The target was a pyridoxamine 5'-phosphate oxidase N-terminal domain-containing protein from Chloroflexota.

Target sequence: MVASIKQYVEIFRLCPVAHLATADQDAIPHVIPVCCVSDGNAIFSVLDQKPKTVKLTNLKRVKNILCNPKVSLVIDHYDNDWQKLWYLLVMGNASVIETGPTHSKAIDLLHIKYPQYNNMDIDNNPIIEINPTRIVSWGIP

Starting minibinder: GGIVYTKQDEDNFLEFKNLMAVAAIEPKSETRKAALRNLLSRVDTDILYGYAKAQHGAKAADRLKMFVDRLLN

In silico complex, binder last:
Amino acid sequence: MVASIKQYVEIFRLCPVAHLATADQDAIPHVIPVCCVSDGNAIFSVLDQKPKTVKLTNLKRVKNILCNPKVSLVIDHYDNDWQKLWYLLVMGNASVIETGPTHSKAIDLLHIKYPQYNNMDIDNNPIIEINPTRIVSWGIP
Amino acid sequence: GGIVYTKQDEDNFLEFKNLMAVAAIEPKSETRKAALRNLLSRVDTDILYGYAKAQHGAKAADRLKMFVDRLLN
Repeated sequence: MVASIKQYVEIFRLCPVAHLATADQDAIPHVIPVCCVSDGNAIFSVLDQKPKTVKLTNLKRVKNILCNPKVSLVIDHYDNDWQKLWYLLVMGNASVIETGPTHSKAIDLLHIKYPQYNNMDIDNNPIIEINPTRIVSWGIP
Repeated sequence: GGIVYTKQDEDNFLEFKNLMAVAAIEPKSETRKAALRNLLSRVDTDILYGYAKAQHGAKAADRLKMFVDRLLN
């Protein structure tokens, strides 16, 4: 099953943080904030921490994705005027990509959205690619 | 002293980032390239890249120049 996020590309351009949920084989959840971009077809996030003693593939979200590719990602807006609240929830299948045209495009989009990444060495880091299967929006005009 | 950037300079940079991202998504779209070229013809590009350098450093400004060259040339 495939779902299109093309109509939400502006949200992925403008909103700086999303929350990525993954789970292990026992359905134990893990949720963290991530930087992300979209090309209208998929969502991309780079593994942007490189501990000197730990491989990026040992990160909990990566271990989870490798054994259970089902993920959720949410972008939301909170305002004290609750008529302005909204969120976008994307369910999908994740994989880890390390090279190739899709990887290169994702890295470029991340550098454009987050110029802060130019102070980090991310160009050869793995990318989490999320292919949407279901989208739930609430409050988005 | 140093260069003082205006609100318009910030707005121009935000529009630049948006048009760069839109063009990078479909690099063969002449409509998207034309929009980026139009912005670059309307703004002082020395100010645009100077703002990027002041906010994010020289490497960020240089990389954005490289993206423009790749997308438009």

None of these binders was made or tested, so every structure and binding effect described here is a prediction.

## Variant 1: K17→A

Computed binding went down with K17→A, which removed a long, positively charged side chain from the binder's helix 1. Neither the starting design nor this variant could be placed reliably on the target, so no particular contact explained the loss. The starting design remained the template.

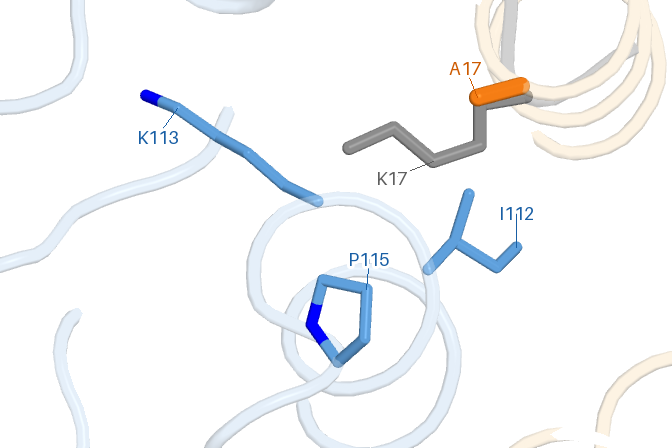
K17→A with target I112, K113 and P115, showing the old side chain in gray, the new one in orange and target residues in blue. Each close-up shows one of several predicted models, with close polar atoms joined by dashes; only those that persist from model to model count as bonds in the text.

## Variant 2: M20→I

M20→I was inferior to the template by the score. It kept this helix 1 position hydrophobic but exchanged flexible methionine for a shorter, β-branched side chain. With the binding geometry uncertain for both, the cause was unclear, and methionine stayed.

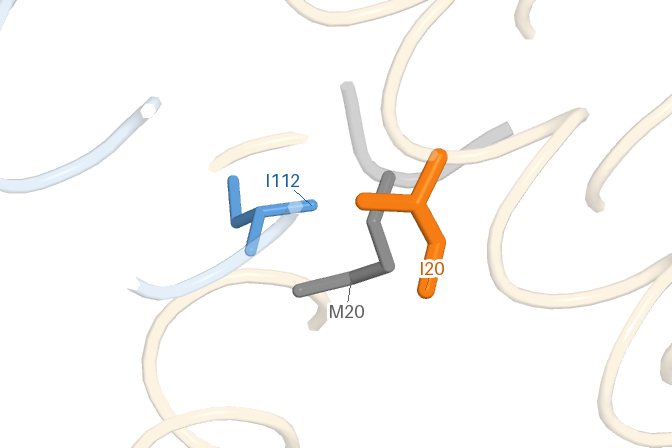
M20→I shown with target I112.

## Variant 3: K17→E

Reversing a helix 1 charge with K17→E made the modelled interaction weaker. There was again no dependable pose to interpret. Since alanine had also lost ground, lysine's charge or its long aliphatic stem may have mattered, and it was retained.

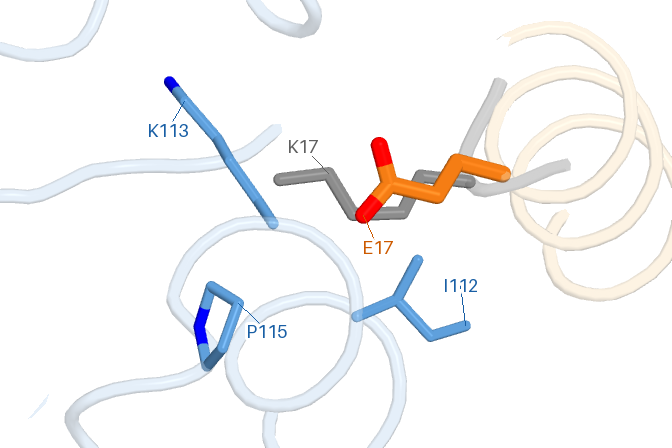
K17→E shown with target I112, K113 and P115.

## Variant 4: A21→W

A21→W left computed binding about the same. Unlike the template, this variant had a defined pose, with the helix 1 tryptophan lying against target F12, R13, V37, L109, I112 and K113. An indole can suit such a mix of hydrophobic and long basic side chains, but the broad contact brought no net benefit, and the mutation was not kept.

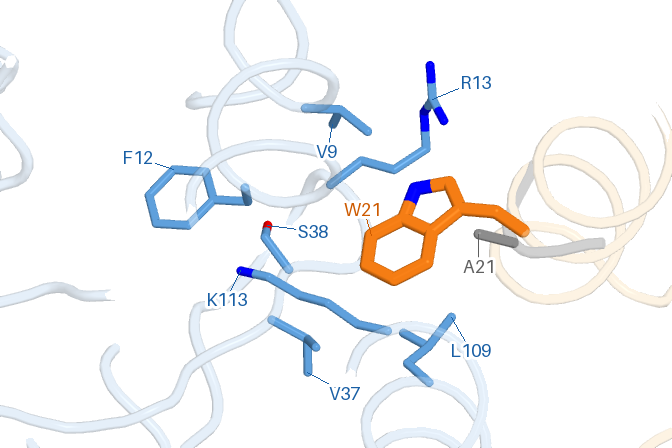
A21→W shown with target V9, F12, R13, V37, S38, L109 and K113.

## Variant 5: I25→Y

The modelled interaction got weaker with I25→Y. A branched aliphatic residue in helix 1 became a larger aromatic one with a polar tip. Neither design docked convincingly enough to show why that hurt, and the template kept I25.

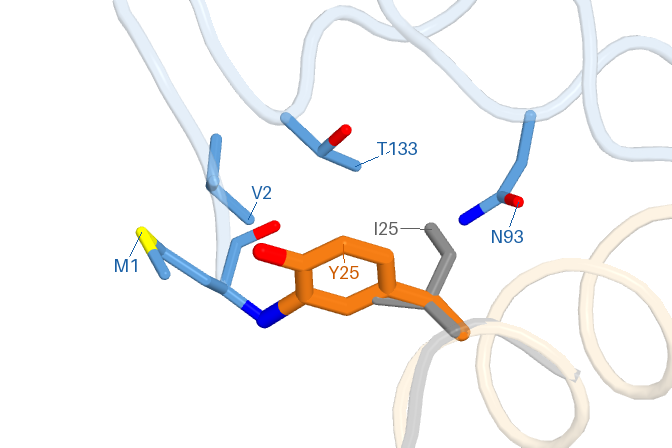
I25→Y with the old binder laid onto the new pose, showing target M1, V2, N93 and T133.

## Variant 6: A60→S

A60→S was about level with the template by the score. Where the alanine design had no settled placement, the serine in helix 4 touched target P115 and N118, hydrogen bonding to the backbone of P115 and to N118. New hydrogen bonds may only repay the cost of taking polar groups out of water. The template was unchanged.

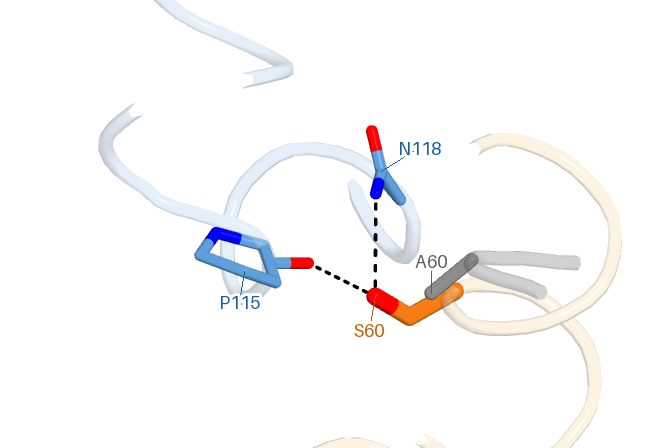
A60→S shown with target P115 and N118.

## Variant 7: I25→K

With I25→K, computed binding went down. Lysine put a flexible, charged side chain at a hydrophobic position in helix 1, but the pose stayed too uncertain to assign contacts. Isoleucine, now preferred over both tyrosine and lysine, was retained.

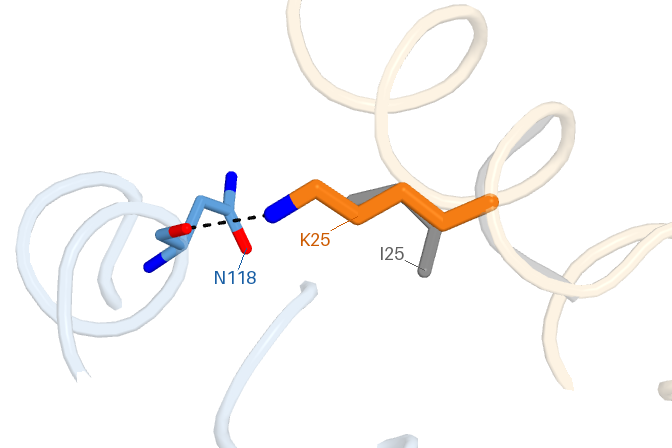
I25→K with the old binder laid onto the new pose, showing target N118.

## Variant 8: R63→L

R63→L gave a weaker modelled interaction and was dropped. Leucine cannot make the salt bridges or side-chain hydrogen bonds available to arginine. That hinted at a polar role for this helix 4 position, although neither design had a trustworthy pose to confirm it.

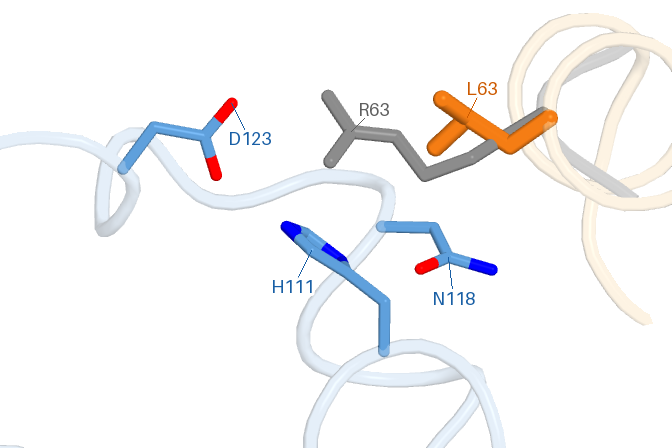
R63→L shown with target H111, N118 and D123.

## Variant 9: R70→F

By the score, R70→F was inferior. It replaced another helix 4 arginine, this time with an uncharged aromatic ring. Losing the charge was a plausible cause, but no reliable contacts were available on either side of the comparison. R70 stayed.

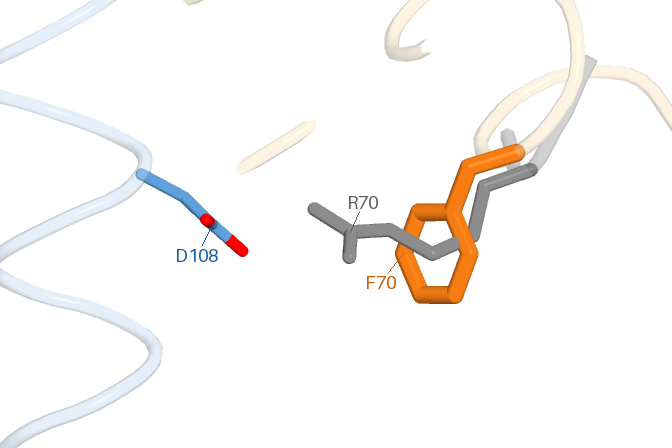
R70→F shown with target D108.

## Variant 10: F67→N

Computed binding fell when F67→N put a small polar amide in place of a ring on helix 4. The binder's placement remained unresolved, so a need for hydrophobic surface here was only an inference. The mutation was discarded.

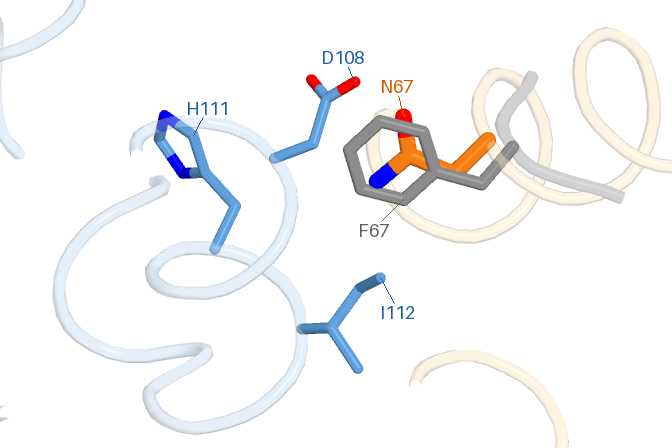
F67→N shown with target D108, H111 and I112.

## Variant 11: F67→W

F67→W also weakened the modelled interaction, again without a clear pose. Tryptophan preserved aromatic character while adding bulk, which suggested that size and shape mattered at this helix 4 position as well as hydrophobicity. Phenylalanine was retained.

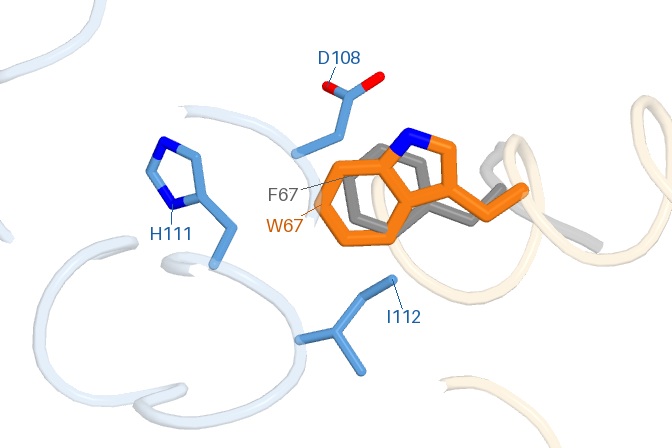
F67→W shown with target D108, H111 and I112.

## Variant 12: V22→W

V22→W made no appreciable difference to computed binding. The much larger hydrophobic side chain on helix 1 left the docking as ambiguous as it had been with valine, and the starting design continued as the template.

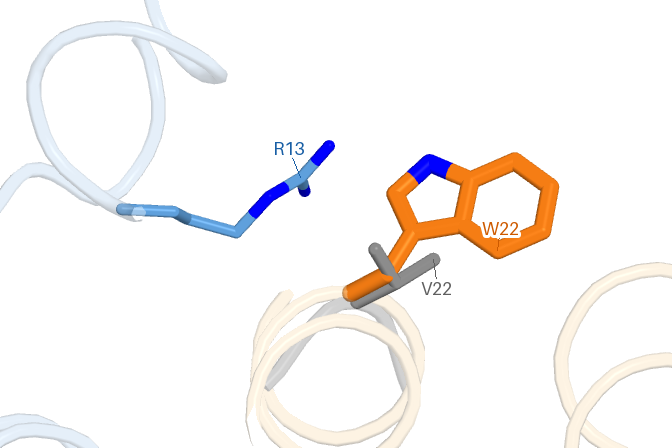
V22→W shown with target R13.

## Variant 13: A60→Y

A60→Y was superior by the score and became the new template. The previously uncertain complex took on a defined pose, in which the helix 4 tyrosine rested against target P115 and hydrogen bonded to the backbone of target I112.

Serine had also made a backbone hydrogen bond from this position, without a gain. The difference may lie in tyrosine's reach and its ring, since aromatic faces pair well with proline.

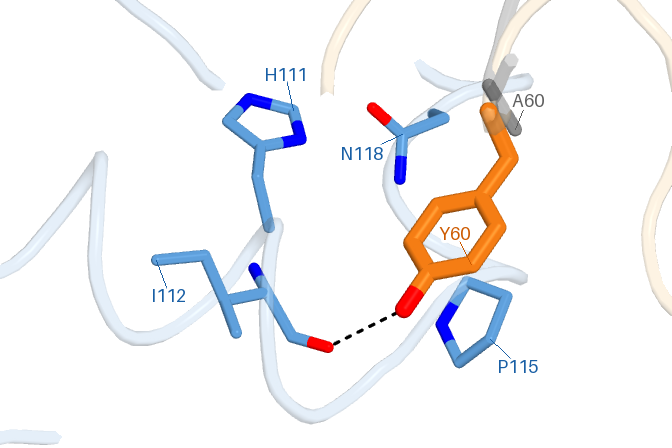
A60→Y shown with target H111, I112, P115 and N118.

## Variant 14: M20→H

On the Y60 template, M20→H sent computed binding sharply down. The helix 1 methionine had been in contact with target I112, whereas the histidine variant could no longer be placed with confidence. Taken with the isoleucine result, this suggested a preference for a flexible, unbranched hydrophobic chain. M20 was kept.

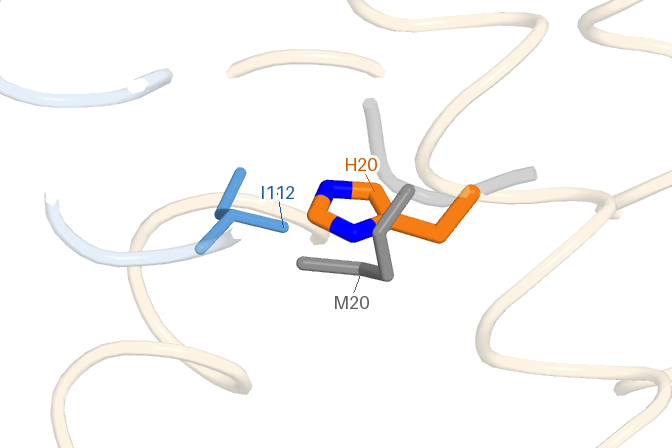
M20→H shown with target I112.

## Variant 15: I25→R

The modelled interaction was essentially unchanged by I25→R. Arginine preserved isoleucine's contacts from helix 1 to target D39 and L109 and added target V9, but it brought a positive charge near target R13.

Elsewhere, binder K17 and A24 gained contacts with target I112 and L109, respectively. Binder R63 switched its hydrogen bond from target N118 to H111, and binder F67 lost touch with that histidine. The gains and costs may have cancelled, and I25 stayed.

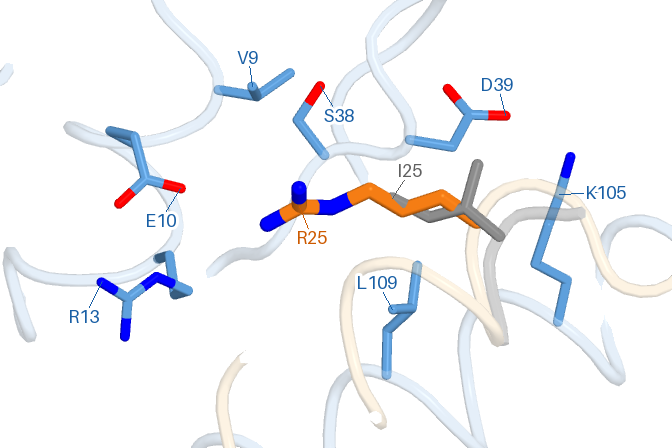
I25→R shown with target V9, E10, R13, S38, D39, K105 and L109.

## Variant 16: V22→D

V22→D made the modelled interaction much stronger. Valine had made no consistent contact from this spot on helix 1, while aspartate formed a salt bridge with target R13. Tryptophan had changed little here on the starting design, so charge pairing was a likelier explanation than simply replacing valine.

Binder K17 and Y60 also gained contacts with target I112, and binder A24 met target L109. In exchange, binder N18 gave up its hydrogen bond and packing with target R13, and binder M20 left target I112. The template now carried V22→D + A60→Y.

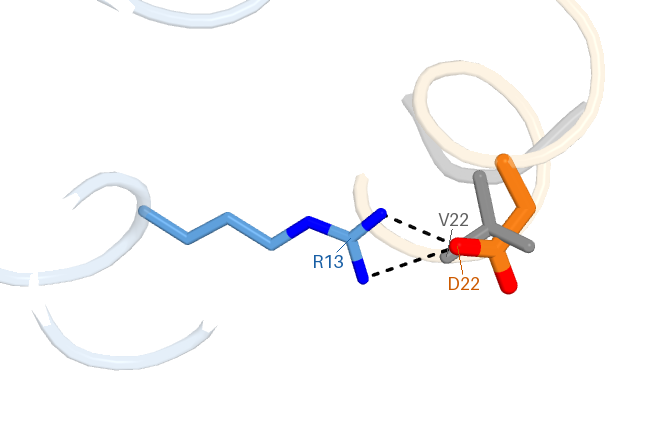
V22→D shown with target R13.

## Variant 17: K17→W

K17→W was far inferior by the score and was rejected. Tryptophan kept lysine's contact with target I112 and also reached target R13. Binder A21 gained a contact with R13 too, and binder R63 hydrogen bonded to target N118.

However, binder A24 and I25 both lost their contacts with target L109. The bulky ring may have shifted helix 1 away from that hydrophobic residue. Alanine and glutamate had also been inferior, consistent with a need for a long, slender, positive side chain.

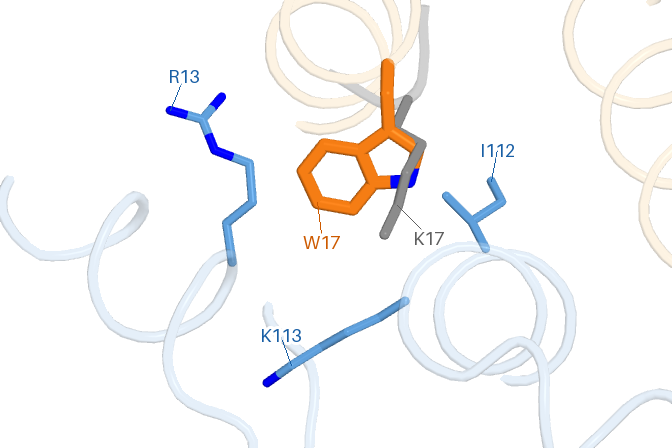
K17→W shown with target R13, I112 and K113.

## Variant 18: F67→K

Computed binding went down with F67→K. Phenylalanine on helix 4 had leaned on target D108 and I112, but lysine touched only D108, without forming a salt bridge. Contacts from binder K17, A24 and R63 to target I112, L109 and N118, respectively, also disappeared.

Alongside the asparagine and tryptophan results, this pointed to a medium-sized nonpolar ring as the better fit, even beside an acidic target residue. F67 stayed.

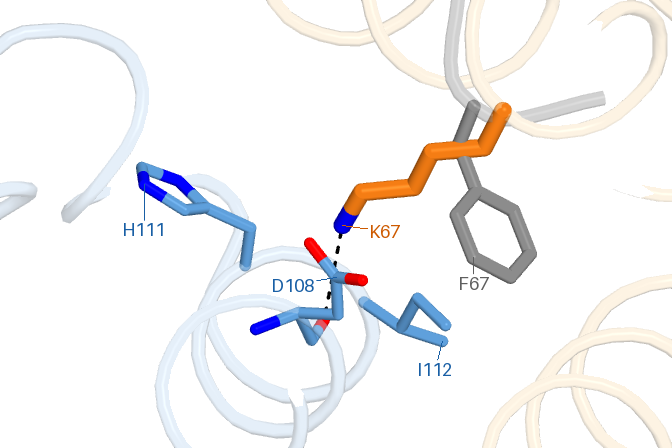
F67→K shown with target D108, H111 and I112.

## Variant 19: A24→V

A24→V strengthened the modelled interaction and was carried forward. Both residues contacted target L109 from helix 1, and valine's extra methyl groups probably filled the space against the leucine more fully.

Binder M20 regained target I112, F67 met target H111, and R63 moved its hydrogen bond from target H111 to N118. Meanwhile, binder Y60 lost contact with target N118, as did binder L64 with target I112. Some of the benefit may therefore have come from the wider interface resettling.

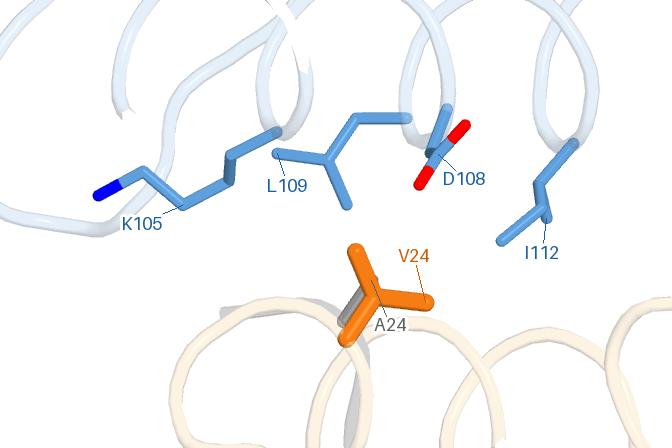
A24→V shown with target K105, D108, L109 and I112.

## The final design and what the target favored

The best design carried V22→D + A24→V + A60→Y. It was far superior to the start by the score and had a confidently predicted interface.

Final sequence: GGIVYTKQDEDNFLEFKNLMADAVIEPKSETRKAALRNLLSRVDTDILYGYAKAQHGAKYADRLKMFVDRLLN

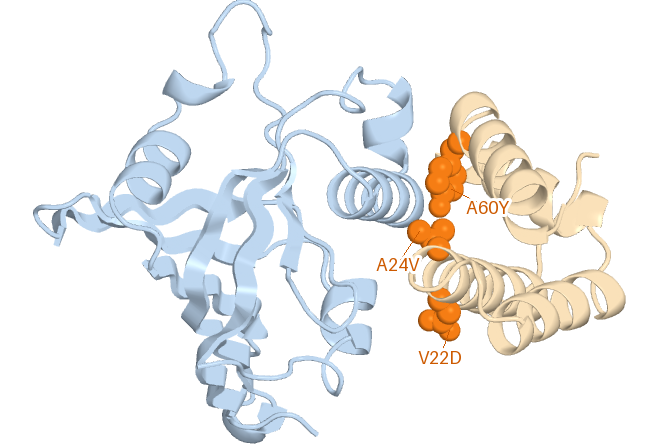
The whole final complex, with the target in pale blue, the binder in pale orange and the side chains that differ from the start as orange spheres.

The predictions favored a binder that covered target L109, I112 and P115 with well-fitted nonpolar surface. On helix 1, that meant V24 and I25 against target L109, and the long, flexible K17 and M20 against target I112. On helix 4, it meant phenylalanine at 67, spanning target D108, H111 and I112, and tyrosine at 60, touching target P115 while hydrogen bonding to the I112 backbone. Binder H56 on helix 3 also met that proline.

Around this patch, the predictions favored complementary charges: aspartate at binder position 22 for target R13, and arginines at 63 and 70 for target D123 and D108, respectively.

They disfavored the hydrophobic replacements tried for those arginines, every substitution tried at binder positions 17, 20 and 67, and tyrosine or lysine at 25. Tryptophan at 21 or 22 and serine at 60 offered no advantage. Extra bulk or extra contacts alone did not raise computed binding, which went up when a side chain's size and chemistry matched the target residue facing it.